Fitting a minibinder to a helical face of a Microbulbifer ABM domain protein

This site on the ABM domain-containing protein from Microbulbifer posed a problem of mixed chemistry. The target's Ala76, Leu77, Pro80 and Met81 formed a nonpolar patch, bordered by the amides of Asn17, Gln20 and Gln74 and the charges of Asp13, Lys24 and Glu70. A binder had to cover the greasy part without leaving polar groups stripped of water and unpaired.

The target sequence was: MIYVLIEREIAPDMQSNYEQAARKLLNHAYRTVGFIEGQTYTAKENPLRRFTLSKWQSDLHWEHWYTSEERRGQMALLKPMLKEDERITILEAASE

The starting design, a 63-residue minibinder, was: MSERERVRAIIRAAEGLDDADESDVEAFAALAERYRREGDEELARELEELLEALRRRIEERRQ

All structures and changes in binding described here were computed, not measured. The binder met the target through its first two helices and the loop between them. A script chose each edit and applied it to the best design so far, the baseline.

Consider p.Ala27Met, which left predicted binding about where it was. In the binder's second helix, Ala27 had touched only the target's Gln20, whereas methionine also reached Asn17, Leu77 and Met81. However, the binder's Ser23 lost its hydrogen bond to Gln20, which may have offset the added packing. The edit was not kept.

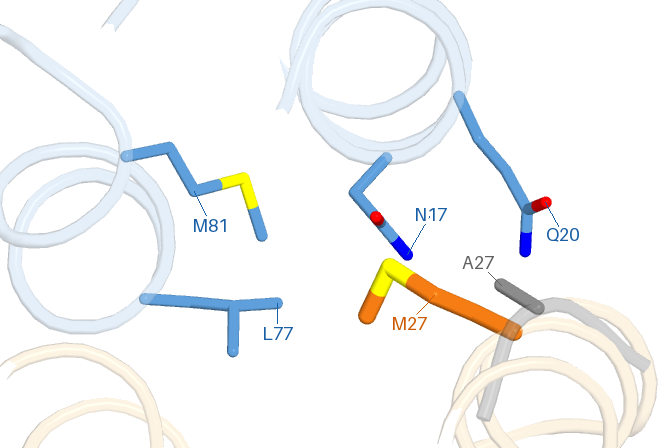
The p.Ala27Met edit beside target Asn17, Gln20, Leu77 and Met81, with the old side chain gray, the new one orange and target residues blue. Here and below, any dashes link polar atoms that lie close in one sampled model; some don't hold up in repeat predictions, and the text doesn't count them.

With p.Arg6Val on the binder, predicted binding fell far below the baseline. From the first helix, Arg6 had lain against the target's Ala11, Met14 and Pro80 and hydrogen-bonded to the backbone of Pro80 and Leu82. Valine has neither that reach nor a side-chain donor, a likely reason why the variant could not be placed reliably on the target.

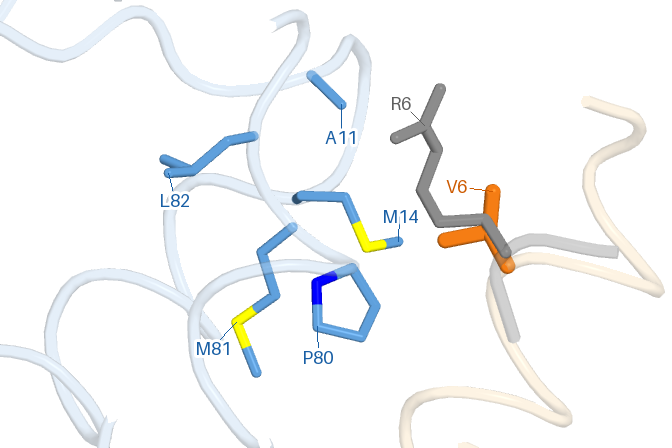
The p.Arg6Val edit with target Ala11, Met14, Pro80, Met81 and Leu82.

Per the model, p.Arg12Glu severely impaired recognition of the target, leaving no dependable docking arrangement. Arg12, in the binder's first helix, had made no persistent contact with the target, so the contacts did not explain the result. Reversing its charge may have disturbed the binder's own electrostatics.

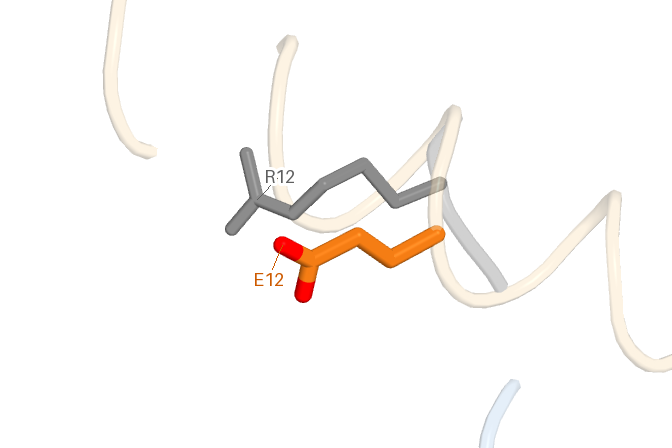
The p.Arg12Glu variant laid onto the baseline pose, with no target residue near enough to draw.

The edit p.Arg6Phe also greatly weakened predicted binding, and the complex became uncertain. A phenyl ring offers ample nonpolar surface, but cannot replace the binder arginine's hydrogen bonds to the backbone of target Pro80 and Leu82. Together with the valine result, this suggested that hydrophobic contact alone was insufficient here.

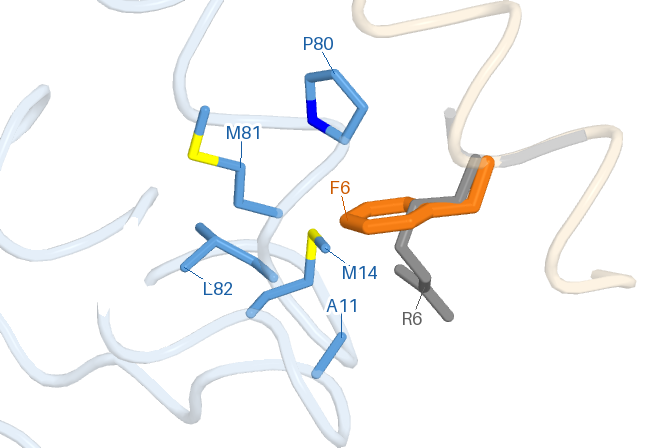
The p.Arg6Phe variant laid onto the baseline pose, with target Ala11, Met14, Pro80, Met81 and Leu82.

For p.Asp24Tyr, computed binding was far poorer than the baseline. Asp24, in the binder's second helix, had formed a salt bridge with the target's Lys24. Tyrosine removed the charge and added a bulky ring, either of which could account for the lack of a credible bound arrangement.

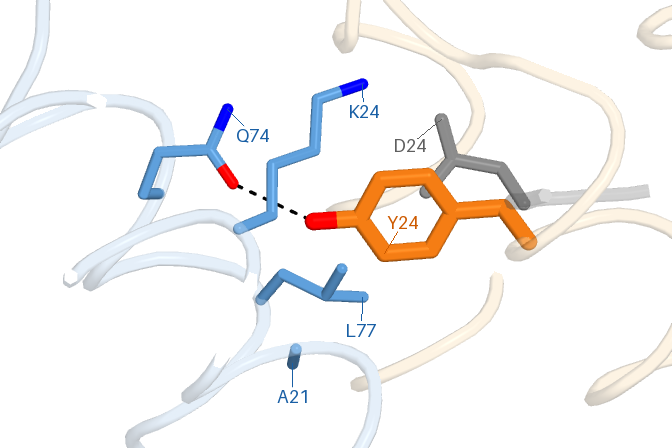
The p.Asp24Tyr edit with target Ala21, Lys24, Gln74 and Leu77.

In the model, p.Leu17Gln impaired recognition. Leu17, in the binder's connecting loop, had only grazed the target's Gly73, Gln74 and Leu77. Glutamine made a hydrogen bond to the Gly73 backbone, but the binder's Ala13 lost contact with the target's Ala76. The new bond apparently did not compensate for the altered fit beside the nonpolar patch.

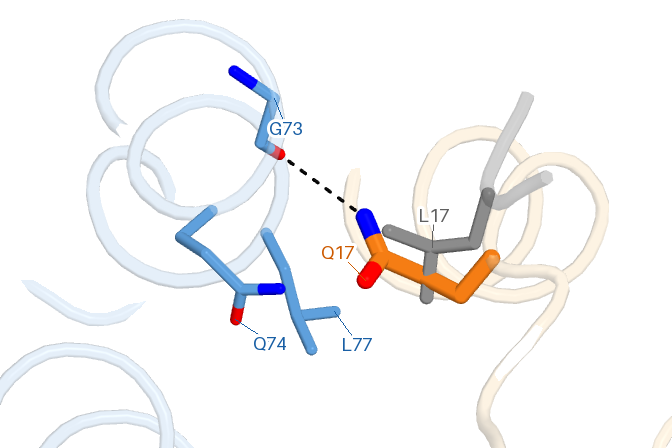
The p.Leu17Gln edit with target Gly73, Gln74 and Leu77.

Consider p.Ile10Met, which improved predicted binding. Ile10, in the binder's first helix, had rested on the target's Pro80 and Met81. Methionine kept both and extended to Asn17, although the binder's Arg6 came away from the target's Met14. A longer, unbranched side chain probably followed this surface more easily while remaining nonpolar. This variant became the baseline.

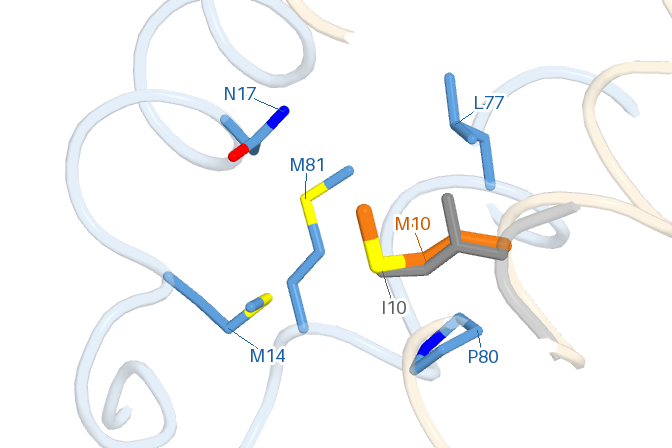
The p.Ile10Met edit with target Met14, Asn17, Leu77, Pro80 and Met81.

With p.Ala9Trp on the binder, predicted binding dropped sharply and no trustworthy complex emerged. Ala9 had sat directly against the target's Pro80. A methyl group lets a helix approach a proline ring closely, and the much larger indole probably could not be accommodated at that spacing.

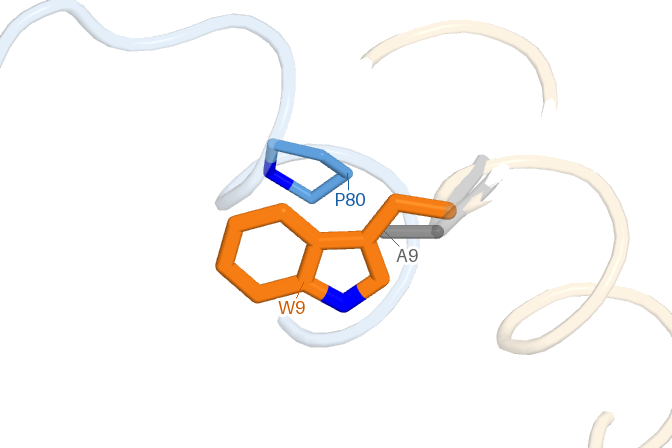
The p.Ala9Trp edit with target Pro80.

Per the model, p.Leu17Ile was strongly detrimental to recognition. Isoleucine settled against the target's Leu77, where the binder's leucine had merely brushed Gly73, Gln74 and Leu77, so the contacts offered little explanation. Branching nearer the backbone may have strained the loop. As both a polar replacement and a nonpolar isomer had fared worse, leucine's particular shape seemed to matter.

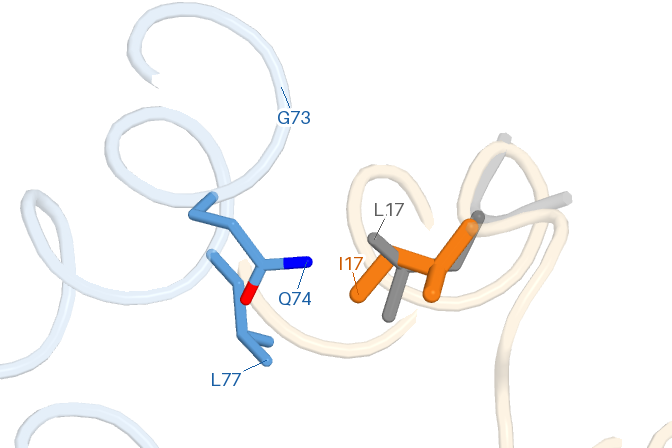
The p.Leu17Ile edit with target Gly73, Gln74 and Leu77.

The edit p.Arg6Glu caused a large loss in predicted binding, with no well-defined complex. In this baseline the binder's Arg6 touched the target's Ala11 and still bonded to the backbone of Pro80 and Leu82. Backbone carbonyls at the end of a helix suit a positive donor, whereas glutamate presented a negative acceptor, presumably a poor match.

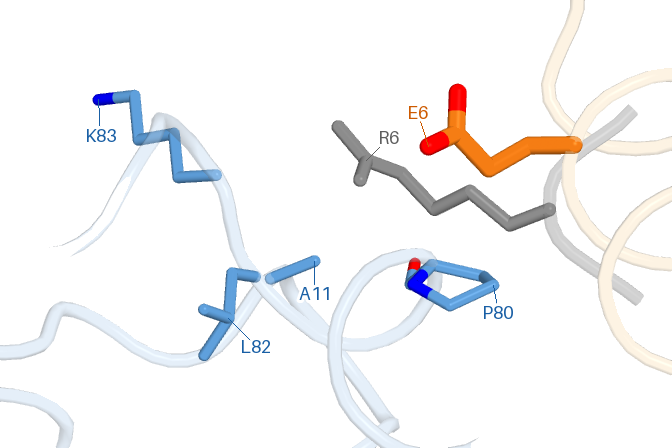
The p.Arg6Glu variant laid onto the baseline pose, with target Ala11, Pro80, Leu82 and Lys83.

For p.Arg6Pro, computed binding was again far below the baseline, and the binder's placement was unreliable. Proline could not bond to the backbone of target Pro80 and Leu82, and may also have distorted the binder's first helix. All four replacements lacked arginine's long, positively charged donor, the simplest explanation for their shared outcome.

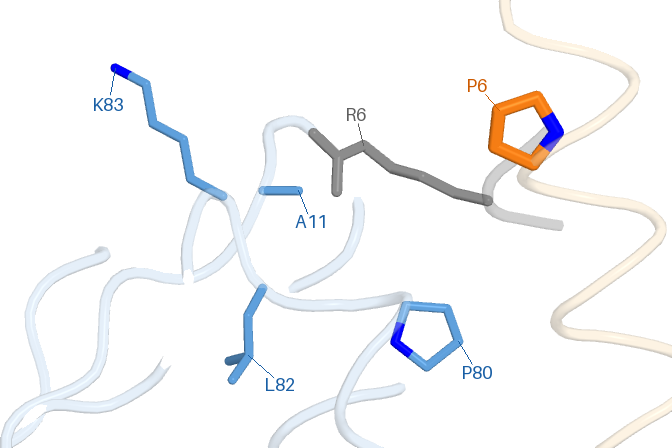
The p.Arg6Pro variant laid onto the baseline pose, with target Ala11, Pro80, Leu82 and Lys83.

In the model, p.Asp24Trp badly impaired recognition and gave no convincing bound structure. The binder's Asp24 had by now been hydrogen-bonding to the target's Gln20 as well as pairing with its Lys24. As with tyrosine, a large neutral ring replaced a compact carboxylate, so lost charge and crowding could not be told apart.

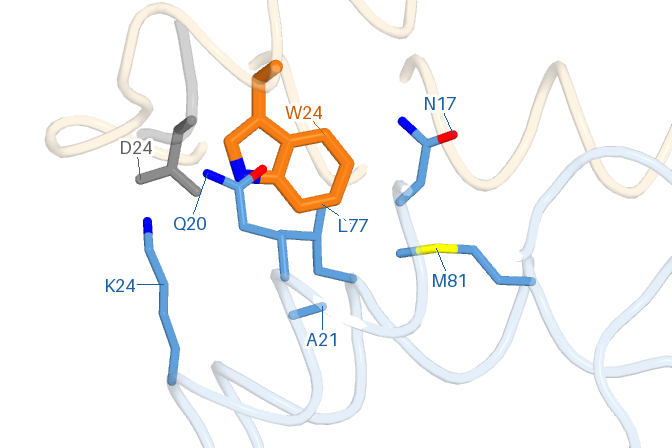
The p.Asp24Trp edit with target Asn17, Gln20, Ala21, Lys24, Leu77 and Met81.

Consider p.Ala13Val, which greatly reduced predicted binding and left the docking in doubt. Ala13, in the binder's first helix, had nestled against the target's Ala76 and Leu77. Valine is only modestly larger, but it branches close to the backbone and favors helices less. The result suggested that this spot had very little spare room.

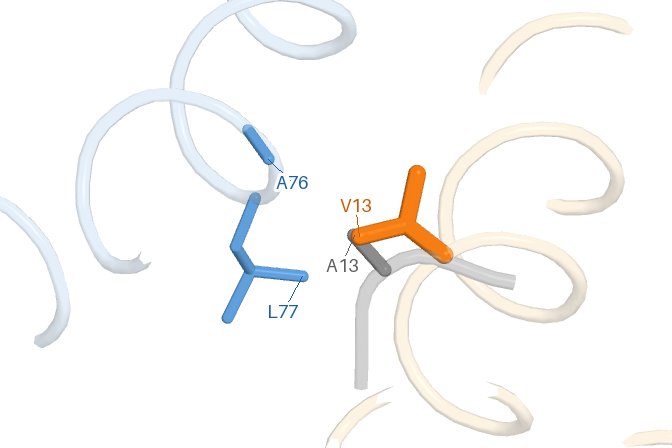
The p.Ala13Val edit with target Ala76 and Leu77.

With p.Ala27Met, applied now to a binder carrying Met10, predicted binding rose above the baseline. Methionine again extended the alanine's contact with target Gln20 to Asn17, Leu77 and Met81. This time the binder's Met10 also gained contact with Leu77, and no hydrogen bond was lost from its Ser23. Because the same edit had been neutral alongside Ile10, the two methionines appeared to cooperate in covering the patch. The variant became the baseline.

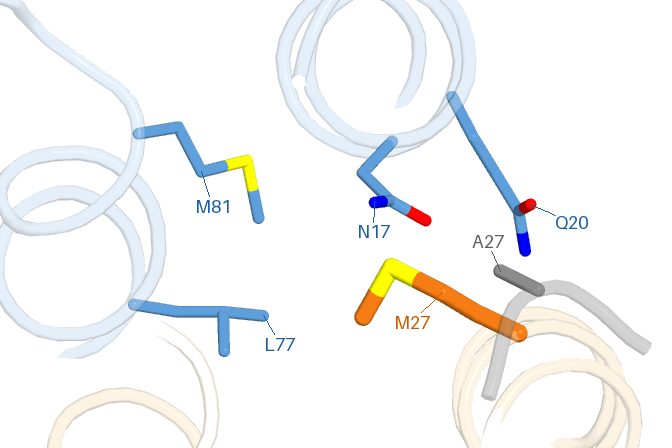
The p.Ala27Met edit in the Met10 background, with target Asn17, Gln20, Leu77 and Met81.

Per the model, p.Met10Gly was very damaging to recognition, and no reliable complex remained. The binder's Met10 had been covering the target's Leu77, Pro80 and Met81. Glycine removed that side chain altogether, probably leaving a gap at the center of the interface and loosening the helix as well.

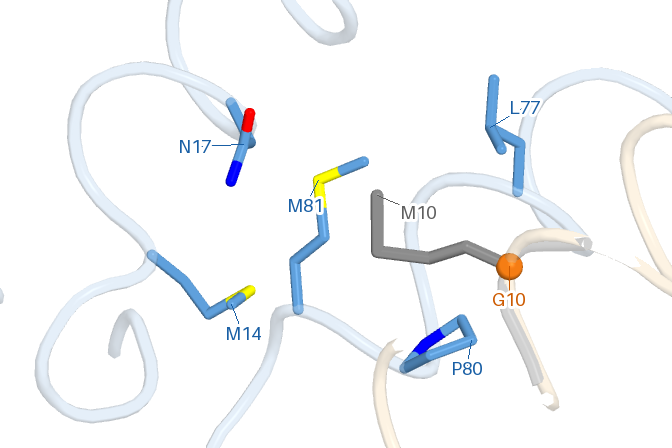
The p.Met10Gly variant laid onto the baseline pose, with target Met14, Asn17, Leu77, Pro80 and Met81.

The edit p.Leu54Ile made little difference to predicted binding. Position 54 lay in the binder's third helix, and neither side chain made lasting contact with the target. A conservative exchange away from the interface seemed to be tolerated, and the baseline stayed as it was.

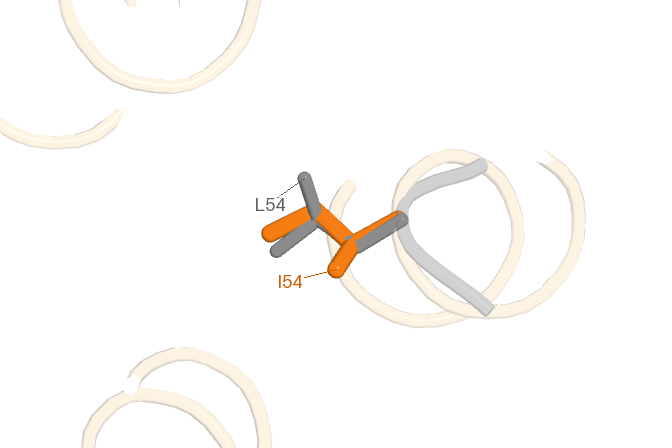
The p.Leu54Ile edit, with no target residue near enough to draw.

For p.Asp19Leu, computed binding was about level with the baseline. Asp19, in the binder's loop, had hydrogen-bonded to the target's Gln74 while sitting near the like charge of Glu70. Leucine gave up both and only just reached the target's Lys24. Relief of repulsion may have balanced the lost bond, and the edit was not retained.

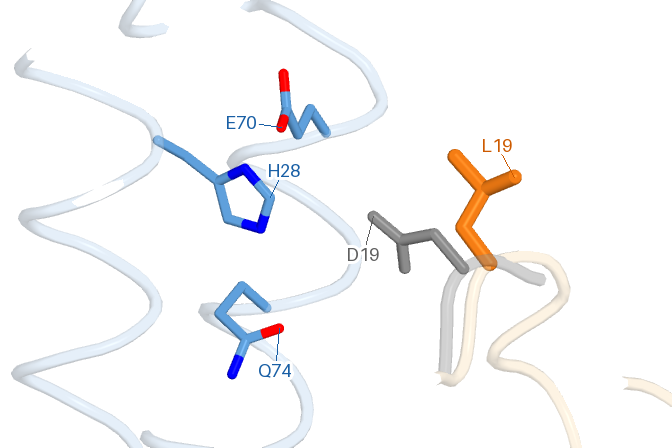
The p.Asp19Leu edit with target His28, Glu70 and Gln74.

In the model, p.Ser23Thr left recognition essentially intact. In this baseline, Ser23 in the binder's second helix bonded to the target's Gln20 through its own backbone, and threonine did the same. A main-chain bond would be largely indifferent to an extra methyl group. Serine was kept.

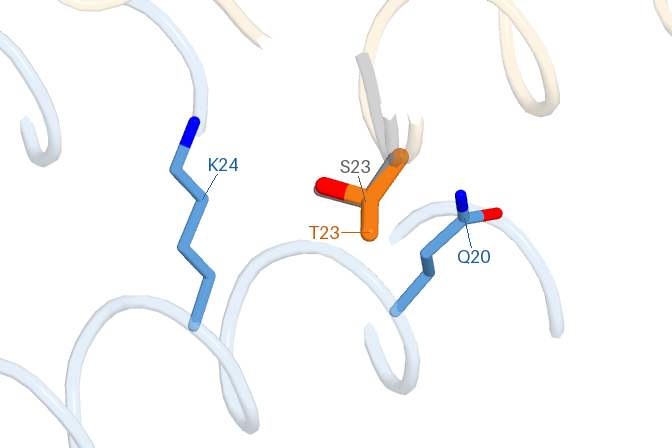
The p.Ser23Thr edit with target Gln20 and Lys24.

Consider p.Asp24Glu, which strengthened predicted binding. The binder's glutamate preserved the salt bridge with the target's Lys24 and added packing against that lysine, although the binder's Met27 lost contact with the target's Leu77. Unlike the aromatic replacements, it kept the charge, and its extra methylene probably allowed a more comfortable pairing. The edit was carried forward.

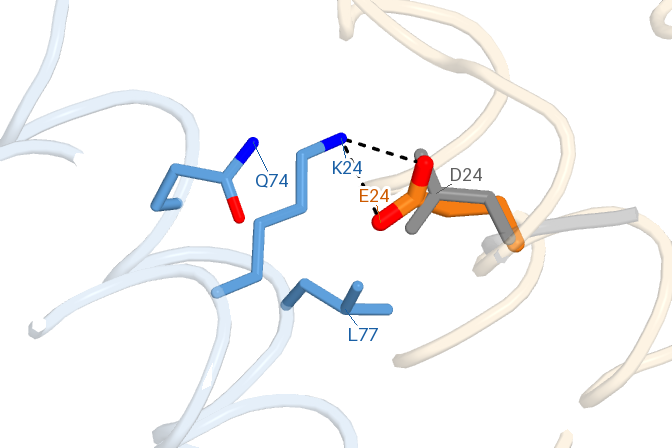
The p.Asp24Glu edit with target Lys24, Gln74 and Leu77.

The best design overall thus combined p.Ile10Met, p.Ala27Met and p.Asp24Glu. Its predicted binding was far better than that of the starting design, and its interface was modelled with confidence.

Its sequence was: MSERERVRAMIRAAEGLDDADESEVEMFAALAERYRREGDEELARELEELLEALRRRIEERRQ

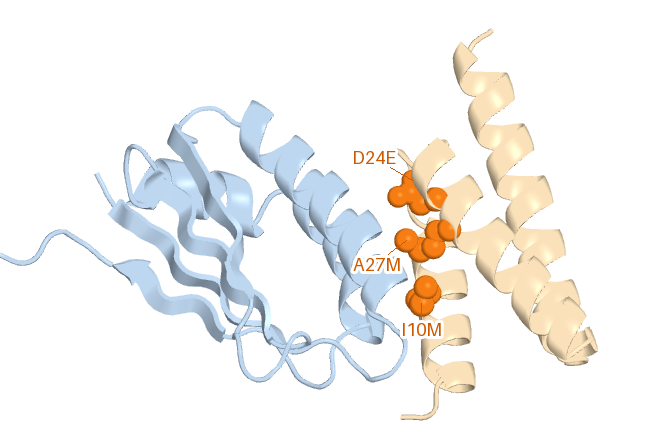
The final complex, with the target pale blue, the binder pale orange and the side chains that differ from the start as orange spheres.

For this target, the predictions favored a flexible nonpolar center with a polar anchor on either side. The binder's Met10 covered the target's Leu77, Pro80 and Met81, and its Met27, which helped only once Met10 was present, covered Asn17, Gln20 and Met81. The binder's Phe28 also touched Leu77 but was never varied. One anchor was arginine at binder position 6, bonding to the backbone of target Pro80 and Leu82. The other was a carboxylate at binder position 24, preferably glutamate, paired with the target's Lys24.

Around these, the predictions favored alanine at binder positions 9 and 13, where the helix ran close to the target, and leucine at 17 in the loop. Binder positions 19, 23 and 54 tolerated the one replacement tried at each. They disfavored added bulk at 9 or 13, glycine at 10, aromatic rings at 24, every tested substitute for Arg6 or Leu17, and charge reversal at Arg12, even though that residue had no steady partner on the target.